Swaps in a nanobody designed against UPF0311 protein NSE01_35070

The target is the bacterial UPF0311 protein NSE01_35070: MDRRGLLGGLAAGGAALASGAGTAAAAEPPAGPRPVLVYTAVALLEERVSHGKTPYGERFRIPIIGGTFEGPEIRGRIVPGGADWQLLRADGYLELLADYFMETDDKVQIKVFNRGLIQTVPGPDGQRYAMTTPRFEAPLGKYGWLNQFIFAGTVAPGEGKVPSVRLSIYKLV

The starting nanobody, numbered sequentially along its chain, is: QLQLVESGGGLVQAGGSMRLSCAASRNIISYEMGWHRQAPGKQRELVAKILSIIIAYADSVKGRFTISRDNTKNTVYLQMNSLKVEDTAVYYCAAKRAKGPPDYWGQGTQVTVSS

Predicted structure:
Amino acid sequence: MDRRGLLGGLAAGGAALASGAGTAAAAEPPAGPRPVLVYTAVALLEERVSHGKTPYGERFRIPIIGGTFEGPEIRGRIVPGGADWQLLRADGYLELLADYFMETDDKVQIKVFNRGLIQTVPGPDGQRYAMTTPRFEAPLGKYGWLNQFIFAGTVAPGEGKVPSVRLSIYKLV
Amino acid sequence: QLQLVESGGGLVQAGGSMRLSCAASRNIISYEMGWHRQAPGKQRELVAKILSIIIAYADSVKGRFTISRDNTKNTVYLQMNSLKVEDTAVYYCAAKRAKGPPDYWGQGTQVTVSS
Repeated sequence: MDRRGLLGGLAAGGAALASGAGTAAAAEPPAGPRPVLVYTAVALLEERVSHGKTPYGERFRIPIIGGTFEGPEIRGRIVPGGADWQLLRADGYLELLADYFMETDDKVQIKVFNRGLIQTVPGPDGQRYAMTTPRFEAPLGKYGWLNQFIFAGTVAPGEGKVPSVRLSIYKLV
Repeated sequence: QLQLVESGGGLVQAGGSMRLSCAASRNIISYEMGWHRQAPGKQRELVAKILSIIIAYADSVKGRFTISRDNTKNTVYLQMNSLKVEDTAVYYCAAKRAKGPPDYWGQGTQVTVSS
């Protein structure tokens, strides 16, 4: 075979490019995804409620009572009444499952379902993993692009007397 | 039973800095940790609290105090900068699992800020 058959795309990445009549090289994976910031948000929170220990970990709920979000193409407020359904696992990781609505300044309501993972004990290098992946259900129209991408996000402490978190949300392209 | 022991208090001049520590007798990963203070003749008030990455401060200390925690050492810290005479109080470490009053308190450490 000169240059076109491949090691049937089954190898883990990193293979050299294909060439002539020889054995096929494994296909290179596409370029990795690139994050593009779409908005930042501050979510205001009430005190955590414990729902007890289960075989899966300790179940908590953190009510979401408001907040704001802002980006180049979208901005508005966080609708009160949602919650972050958290699971503290025995291995010290905290699973987030935030379920709430956002409302844009022009009054479009968008469902947000944000899963996340937080390392509650820093790793050996002193770093702490804290990432999310929100999913949106936006009405058809102006904000419909929220339905058309995979998103990732970061989560960091908020500021002030009211408990809060700061989120940064990126679309992957 | 979770035991909490504060340390690091003492006398400091106004404008100075001080760091308080709260050592817990066992794993604190499942607790919201907090610092409270009580000045003479006043009720005990929340100063700062931390639950994972969720942090809140009293308005009177915002920008000057920083709460942090080290779950590998079962320790909570309060870094106090730009101290004022009004910060004079007994500082207490507290732990709670969820909404409601703290489940555990330390014995307190005195902080005195002189002009």

All structures and binding outcomes here are computed predictions, not assay results.

Round 1 swaps binder isoleucine 54 to leucine and arginine 97 to asparagine. Ile54 rests against target Leu45 and Pro163, while Arg97 pairs with target Glu58, lies near Lys53 and makes a backbone hydrogen bond to Arg48. The predicted effect on binding is unfavorable. No reliable bound structure emerges, although losing the Glu58 salt bridge is a plausible cost.

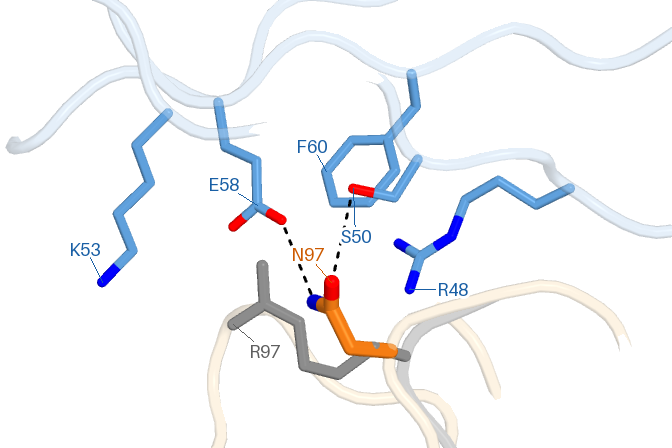
Arginine 97 (gray) to asparagine (orange), with target Arg48, Lys53 and Glu58 in blue. Each close-up shows one of several predicted models, with close polar atoms joined by dashes; the text follows the consensus of the predictions, so the two can differ.

Round 2 swaps isoleucine 29 to serine, serine 30 to glutamate and tyrosine 57 to glutamine. Ile29 contacts target Gly92 and Thr120; the Ser30 and Tyr57 backbones bond to target Arg48 and Gly160, respectively. Predicted binding is about level with that of the parent sequence, the best design so far, which is retained. Both backbone bonds survive, probably because they depend little on the side chain. Ser29 only grazes the target, and Glu30 approaches the like-charged target Glu58, without evident net cost.

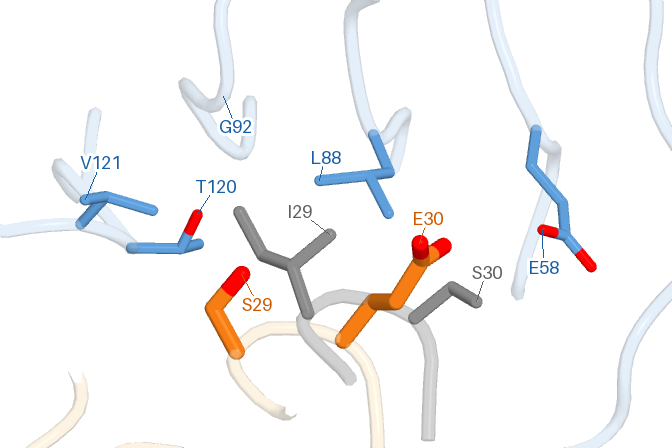
Serine 30 to glutamate and isoleucine 29 to serine, with target Glu58, Gly92 and Thr120.

Round 3 swaps tyrosine 57 to asparagine, arginine 97 to glycine and lysine 99 to proline. Tyr57 bonds to target Gly160, Arg97 pairs with Glu58, and Lys99 touches Glu47 while bonding backbone to backbone with Arg48. Modelled binding deteriorates sharply, and the binder cannot be placed reliably. Proline lacks a backbone amide hydrogen and may disrupt the Arg48 pairing, compounding the loss of arginine.

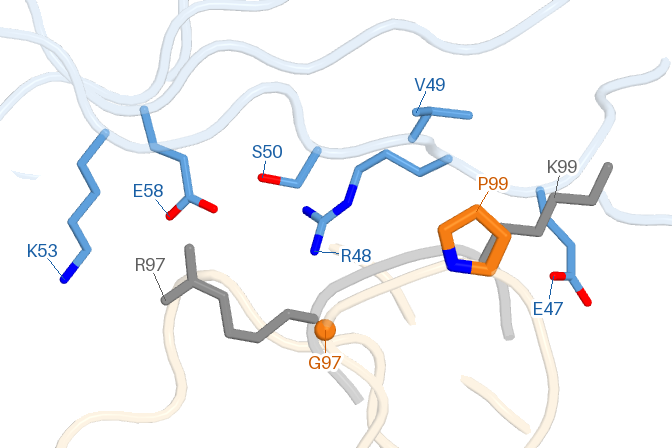
Arginine 97 to glycine and lysine 99 to proline, with target Glu47, Arg48 and Glu58.

Round 4 swaps leucine 51 to aspartate and isoleucine 54 to leucine. Leu51 leans on target Arg48, and Ile54 on target Leu45 and Pro163. Introduced into the parent sequence, the pair produces a large loss in predicted binding. The new contacts are uncertain. Aspartate could attract Arg48, but partly burying a charge near target Glu47 may cost more.

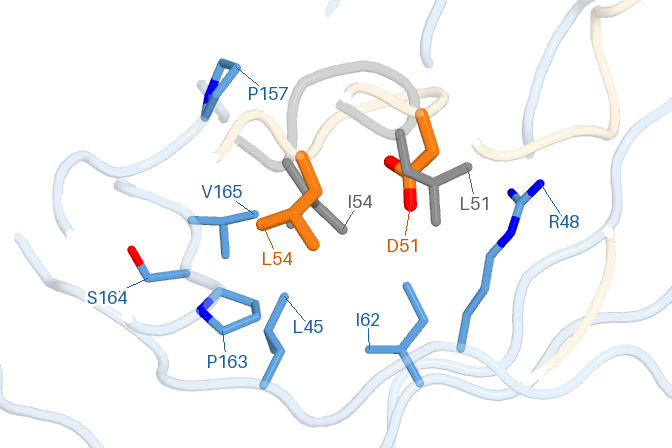
Isoleucine 54 to leucine and leucine 51 to aspartate, with target Leu45, Arg48 and Pro163.

Round 5 swaps isoleucine 29 to leucine and isoleucine 53 to threonine. Ile29 touches target Gly92 and Thr120, while Ile53 sits among target Ile118, Val155, Ala156, Pro157 and Val165. The variant is predicted to lose affinity and has no dependable bound arrangement. Threonine, smaller and polar, probably suits that hydrophobic patch poorly.

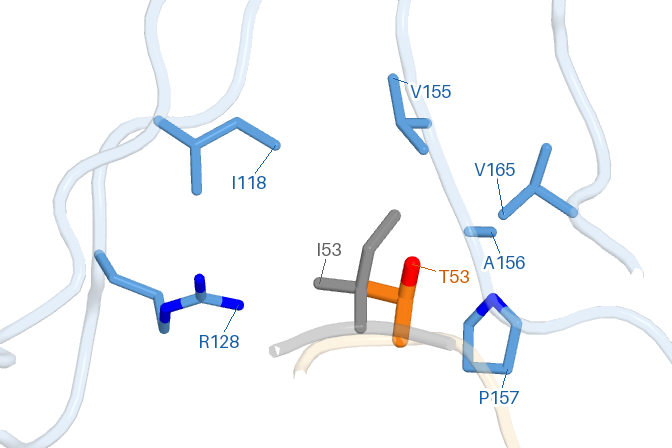
Isoleucine 53 to threonine, with target Ile118, Val155, Pro157 and Val165.

Round 6 swaps leucine 51 to aspartate, isoleucine 54 to tyrosine and tyrosine 57 to isoleucine. On the target, Leu51 meets Arg48, Ile54 meets Leu45 and Pro163, and Tyr57 bonds to Gly160. The computed effect on binding is strongly unfavorable, and the interface is unresolved. Asp51 again accompanies a large loss, but again alongside a change at position 54, so its share is unknown.

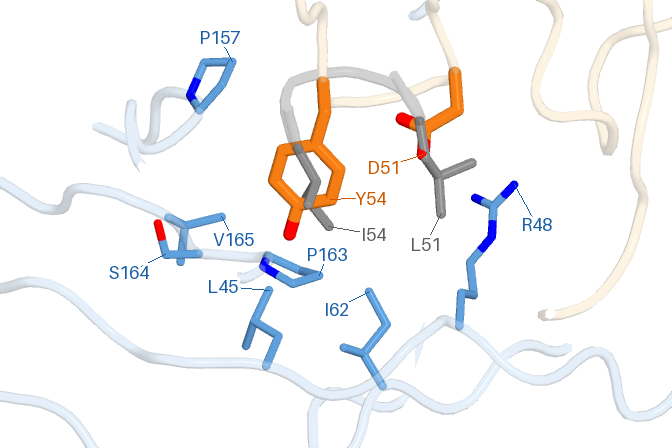
Isoleucine 54 to tyrosine and leucine 51 to aspartate, with target Leu45, Arg48 and Pro163.

Round 7 swaps isoleucine 29 to leucine, leucine 51 to alanine and alanine 98 to serine. On the target, Ile29 contacts Gly92 and Thr120, Leu51 contacts Arg48, and Ala98 contacts Val49 and Ser50. Set against the parent sequence, the variant is far superior in predicted binding and replaces it. Leu29 shifts to target Val121, Ala51 only brushes Arg48, and Ser98 hydrogen bonds to the Ser50 backbone. Binder Ser30 gains a bond to target Glu58, while Arg97 loses its bond to Arg48. The new hydroxyl may secure the CDR3 loop and alanine may relieve crowding, but neither effect is isolated.

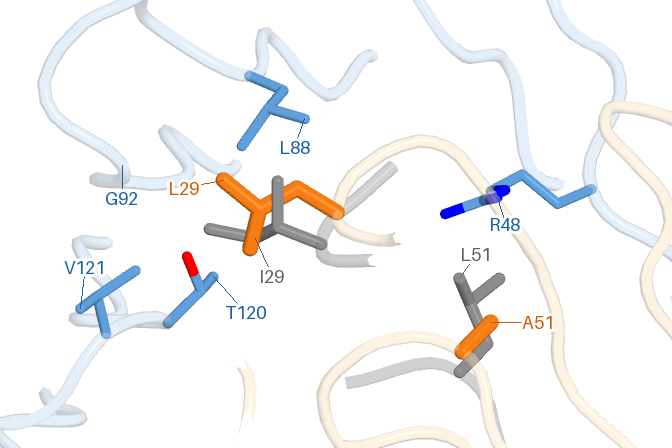
Isoleucine 29 to leucine and leucine 51 to alanine, with target Arg48, Thr120 and Val121.

Round 8 swaps serine 30 to glycine and glutamate 32 to threonine. Ser30 bonds to target Arg48 and Glu58, and Glu32 lies near target Glu47. Predicted binding improves, and both swaps enter the parent sequence. Gly30 keeps only the backbone bond to Arg48, which Thr32 lightly touches. Relief of repulsion between the glutamates may outweigh the lost serine bond.

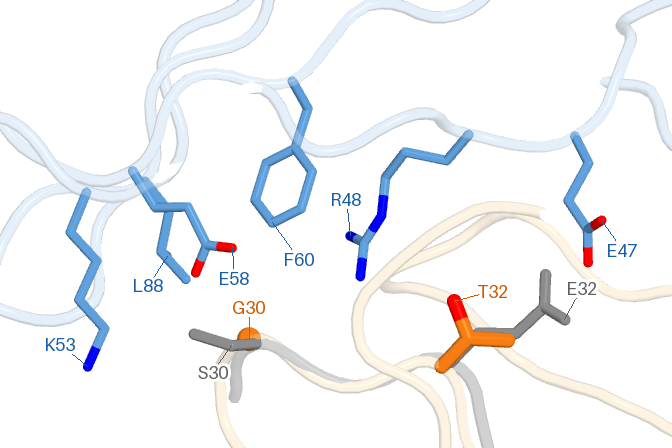
Serine 30 to glycine and glutamate 32 to threonine, with target Glu47, Arg48 and Glu58.

Round 9 swaps alanine 51 to glycine and serine 98 to tyrosine. Ala51 grazes target Arg48, and Ser98 bonds to target Ser50. Together the swaps produce a large loss in modelled binding, leaving no trustworthy complex. Tyrosine may be too bulky beside Ser50, and glycine may loosen the CDR2 loop.

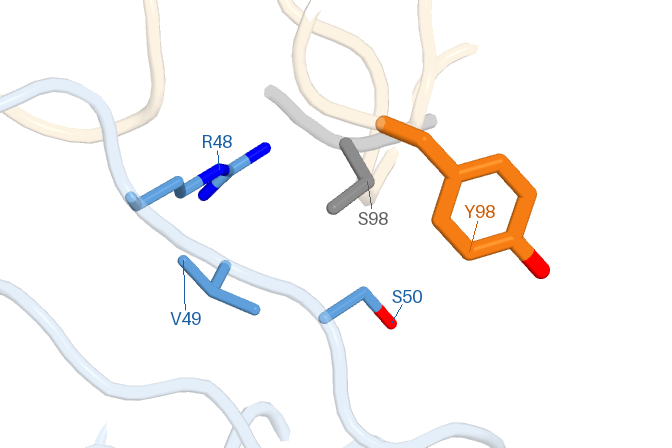
Serine 98 to tyrosine, with target Arg48, Val49 and Ser50.

Round 10 swaps glycine 30 to glutamine, lysine 49 to tyrosine and glycine 100 to arginine. Gly30 bonds to target Arg48, while target Glu47 takes a salt bridge from Lys49 and a backbone bond from Gly100. The variant is expected to lose much of its affinity. Gln30 keeps its bond, Tyr49 lies against target Glu47 and Pro163, and Arg100 finds no stable partner. Binder Ser98 leaves target Ser50, and Lys99 trades its Arg48 backbone bond for a salt bridge to target Glu46. Weaker pairing with Glu47 and a displaced CDR3 probably both contribute.

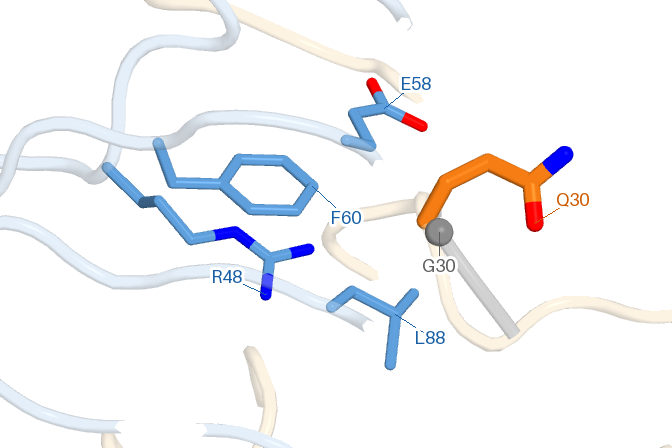
Glycine 30 to glutamine, with target Arg48, Glu58 and Phe60.

Round 11 swaps threonine 32 to tryptophan, isoleucine 55 to phenylalanine and serine 98 to glutamine. On the target, Thr32 brushes Arg48, Ile55 rests on Pro157 and Ser98 bonds to Ser50. The predicted effect on binding is strongly unfavorable. Every replacement is larger, which suggests crowding, but no reliable structure shows where.

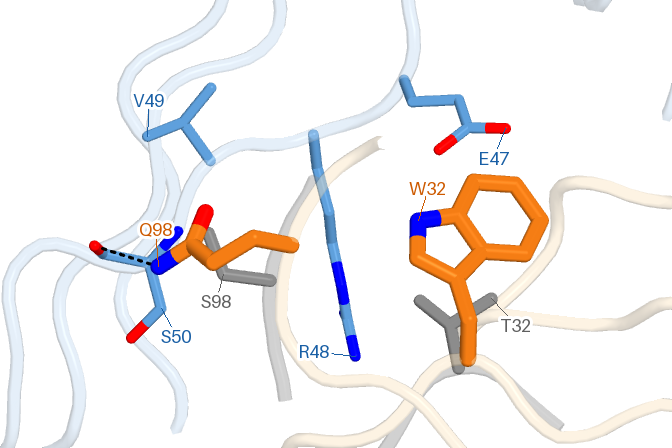
Serine 98 to glutamine and threonine 32 to tryptophan, with target Glu47, Arg48 and Ser50.

Round 12 swaps leucine 29 to isoleucine and arginine 97 to tyrosine. Leu29 now contacts target Leu88 and Val121, and Arg97 pairs with target Glu58. Computed binding is inferior to that of the parent sequence. Ile29 retains only Leu88, although binder Thr72 picks up Val121. Tyr97 hydrogen bonds to Glu58, likely an incomplete substitute for the salt bridge.

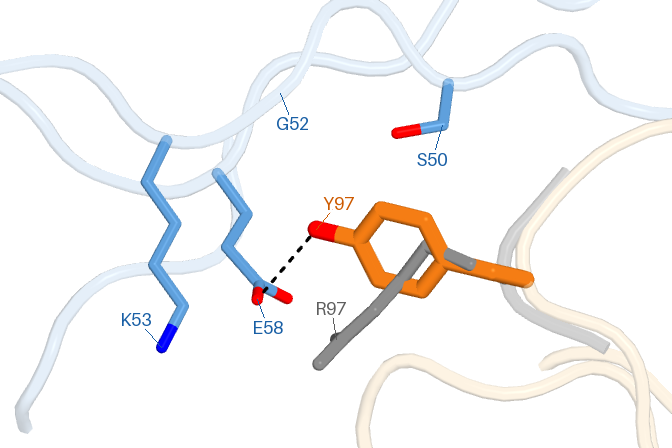
Arginine 97 to tyrosine, with target Ser50, Lys53 and Glu58.

Round 13 swaps alanine 56 to methionine and serine 98 to aspartate. Ala56 touches target Pro163, and Ser98 bonds to target Ser50. Predicted binding deteriorates. Both new residues preserve those contacts, which therefore do not explain the result. Binder Lys99 loses its backbone bond to target Arg48, perhaps outweighing contacts gained with target Gly92 and Gly160.

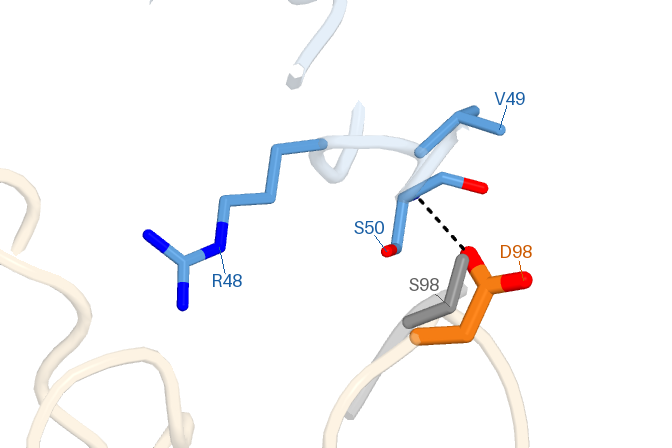
Serine 98 to aspartate, with target Arg48, Val49 and Ser50.

Round 14 swaps glycine 30 to serine, arginine 97 to methionine and glycine 100 to arginine. The old residues engage target Arg48, Glu58 and Glu47, respectively. In the parent sequence, these swaps produce a large loss in predicted binding. Ser30 regains its Glu58 bond, but Met97 makes only glancing contact and Arg100 none that lasts. Binder Ser98 and Lys99 lose their bonds to the target backbone, as in round 10, suggesting that arginine at position 100 distorts the loop.

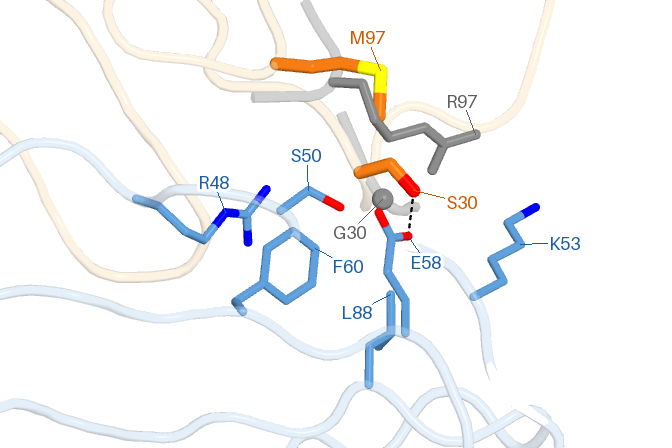
Glycine 30 to serine and arginine 97 to methionine, with target Arg48, Ser50 and Glu58.

Round 15 swaps tyrosine 31 to arginine, arginine 97 to leucine and serine 98 to glycine. On the target, Tyr31 grazes Arg48, Arg97 pairs with Glu58 and Ser98 bonds to Ser50. The variant loses predicted affinity by a wide margin. The new residues merely skim the target, and binder Lys99 and Gly100 lose their backbone bonds to it. Removing the salt bridge and the hydroxyl together probably unseats CDR3.

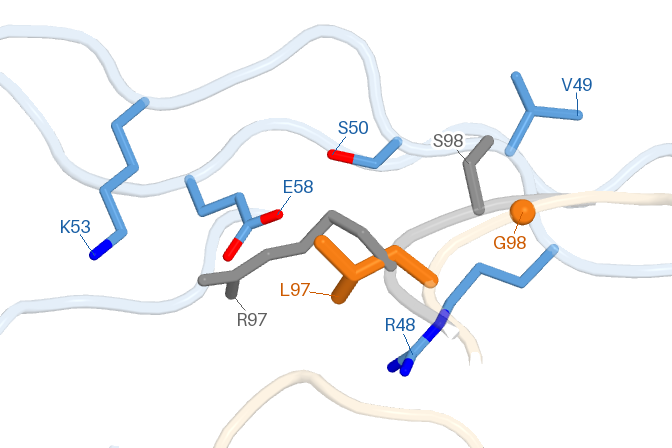
Arginine 97 to leucine and serine 98 to glycine, with target Arg48, Ser50 and Glu58.

The best design overall comes from round 8 and carries Leu29, Gly30, Thr32, Ala51 and Ser98. Its predicted binding is far better than that of the starting nanobody, and its interface is modelled with moderate confidence.

Its sequence is: QLQLVESGGGLVQAGGSMRLSCAASRNILGYTMGWHRQAPGKQRELVAKIASIIIAYADSVKGRFTISRDNTKNTVYLQMNSLKVEDTAVYYCAAKRSKGPPDYWGQGTQVTVSS

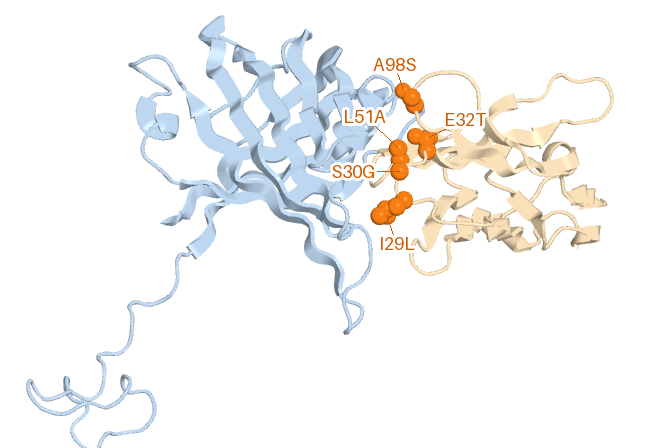
The final complex, with the target pale blue, the binder pale orange and the changed side chains as orange spheres.

The predictions favor a binder whose CDR3 follows the target from Glu47 to Ser50, with a small hydrogen-bonding serine at 98, an intact backbone bond at 99 and glycine at 100. They favor positive side chains opposite the target's glutamates: Lys49 and Lys96 for Glu47, and Arg97 for Glu58. Binder Ile53, Ile54, Ile55 and Ala56 provide aliphatic cover for the hydrophobic surface around target Pro157 and Pro163, while Leu29 meets target Leu88 and Val121. Small, uncharged residues appear to suit binder positions 30, 32 and 51.

The predictions argue against acidic residues at binder positions 32 and 51, a polar residue at 53, uncharged replacements at 49 and 97, and bulky side chains at 98 and 100. Because every round combines swaps, each of these preferences remains an inference.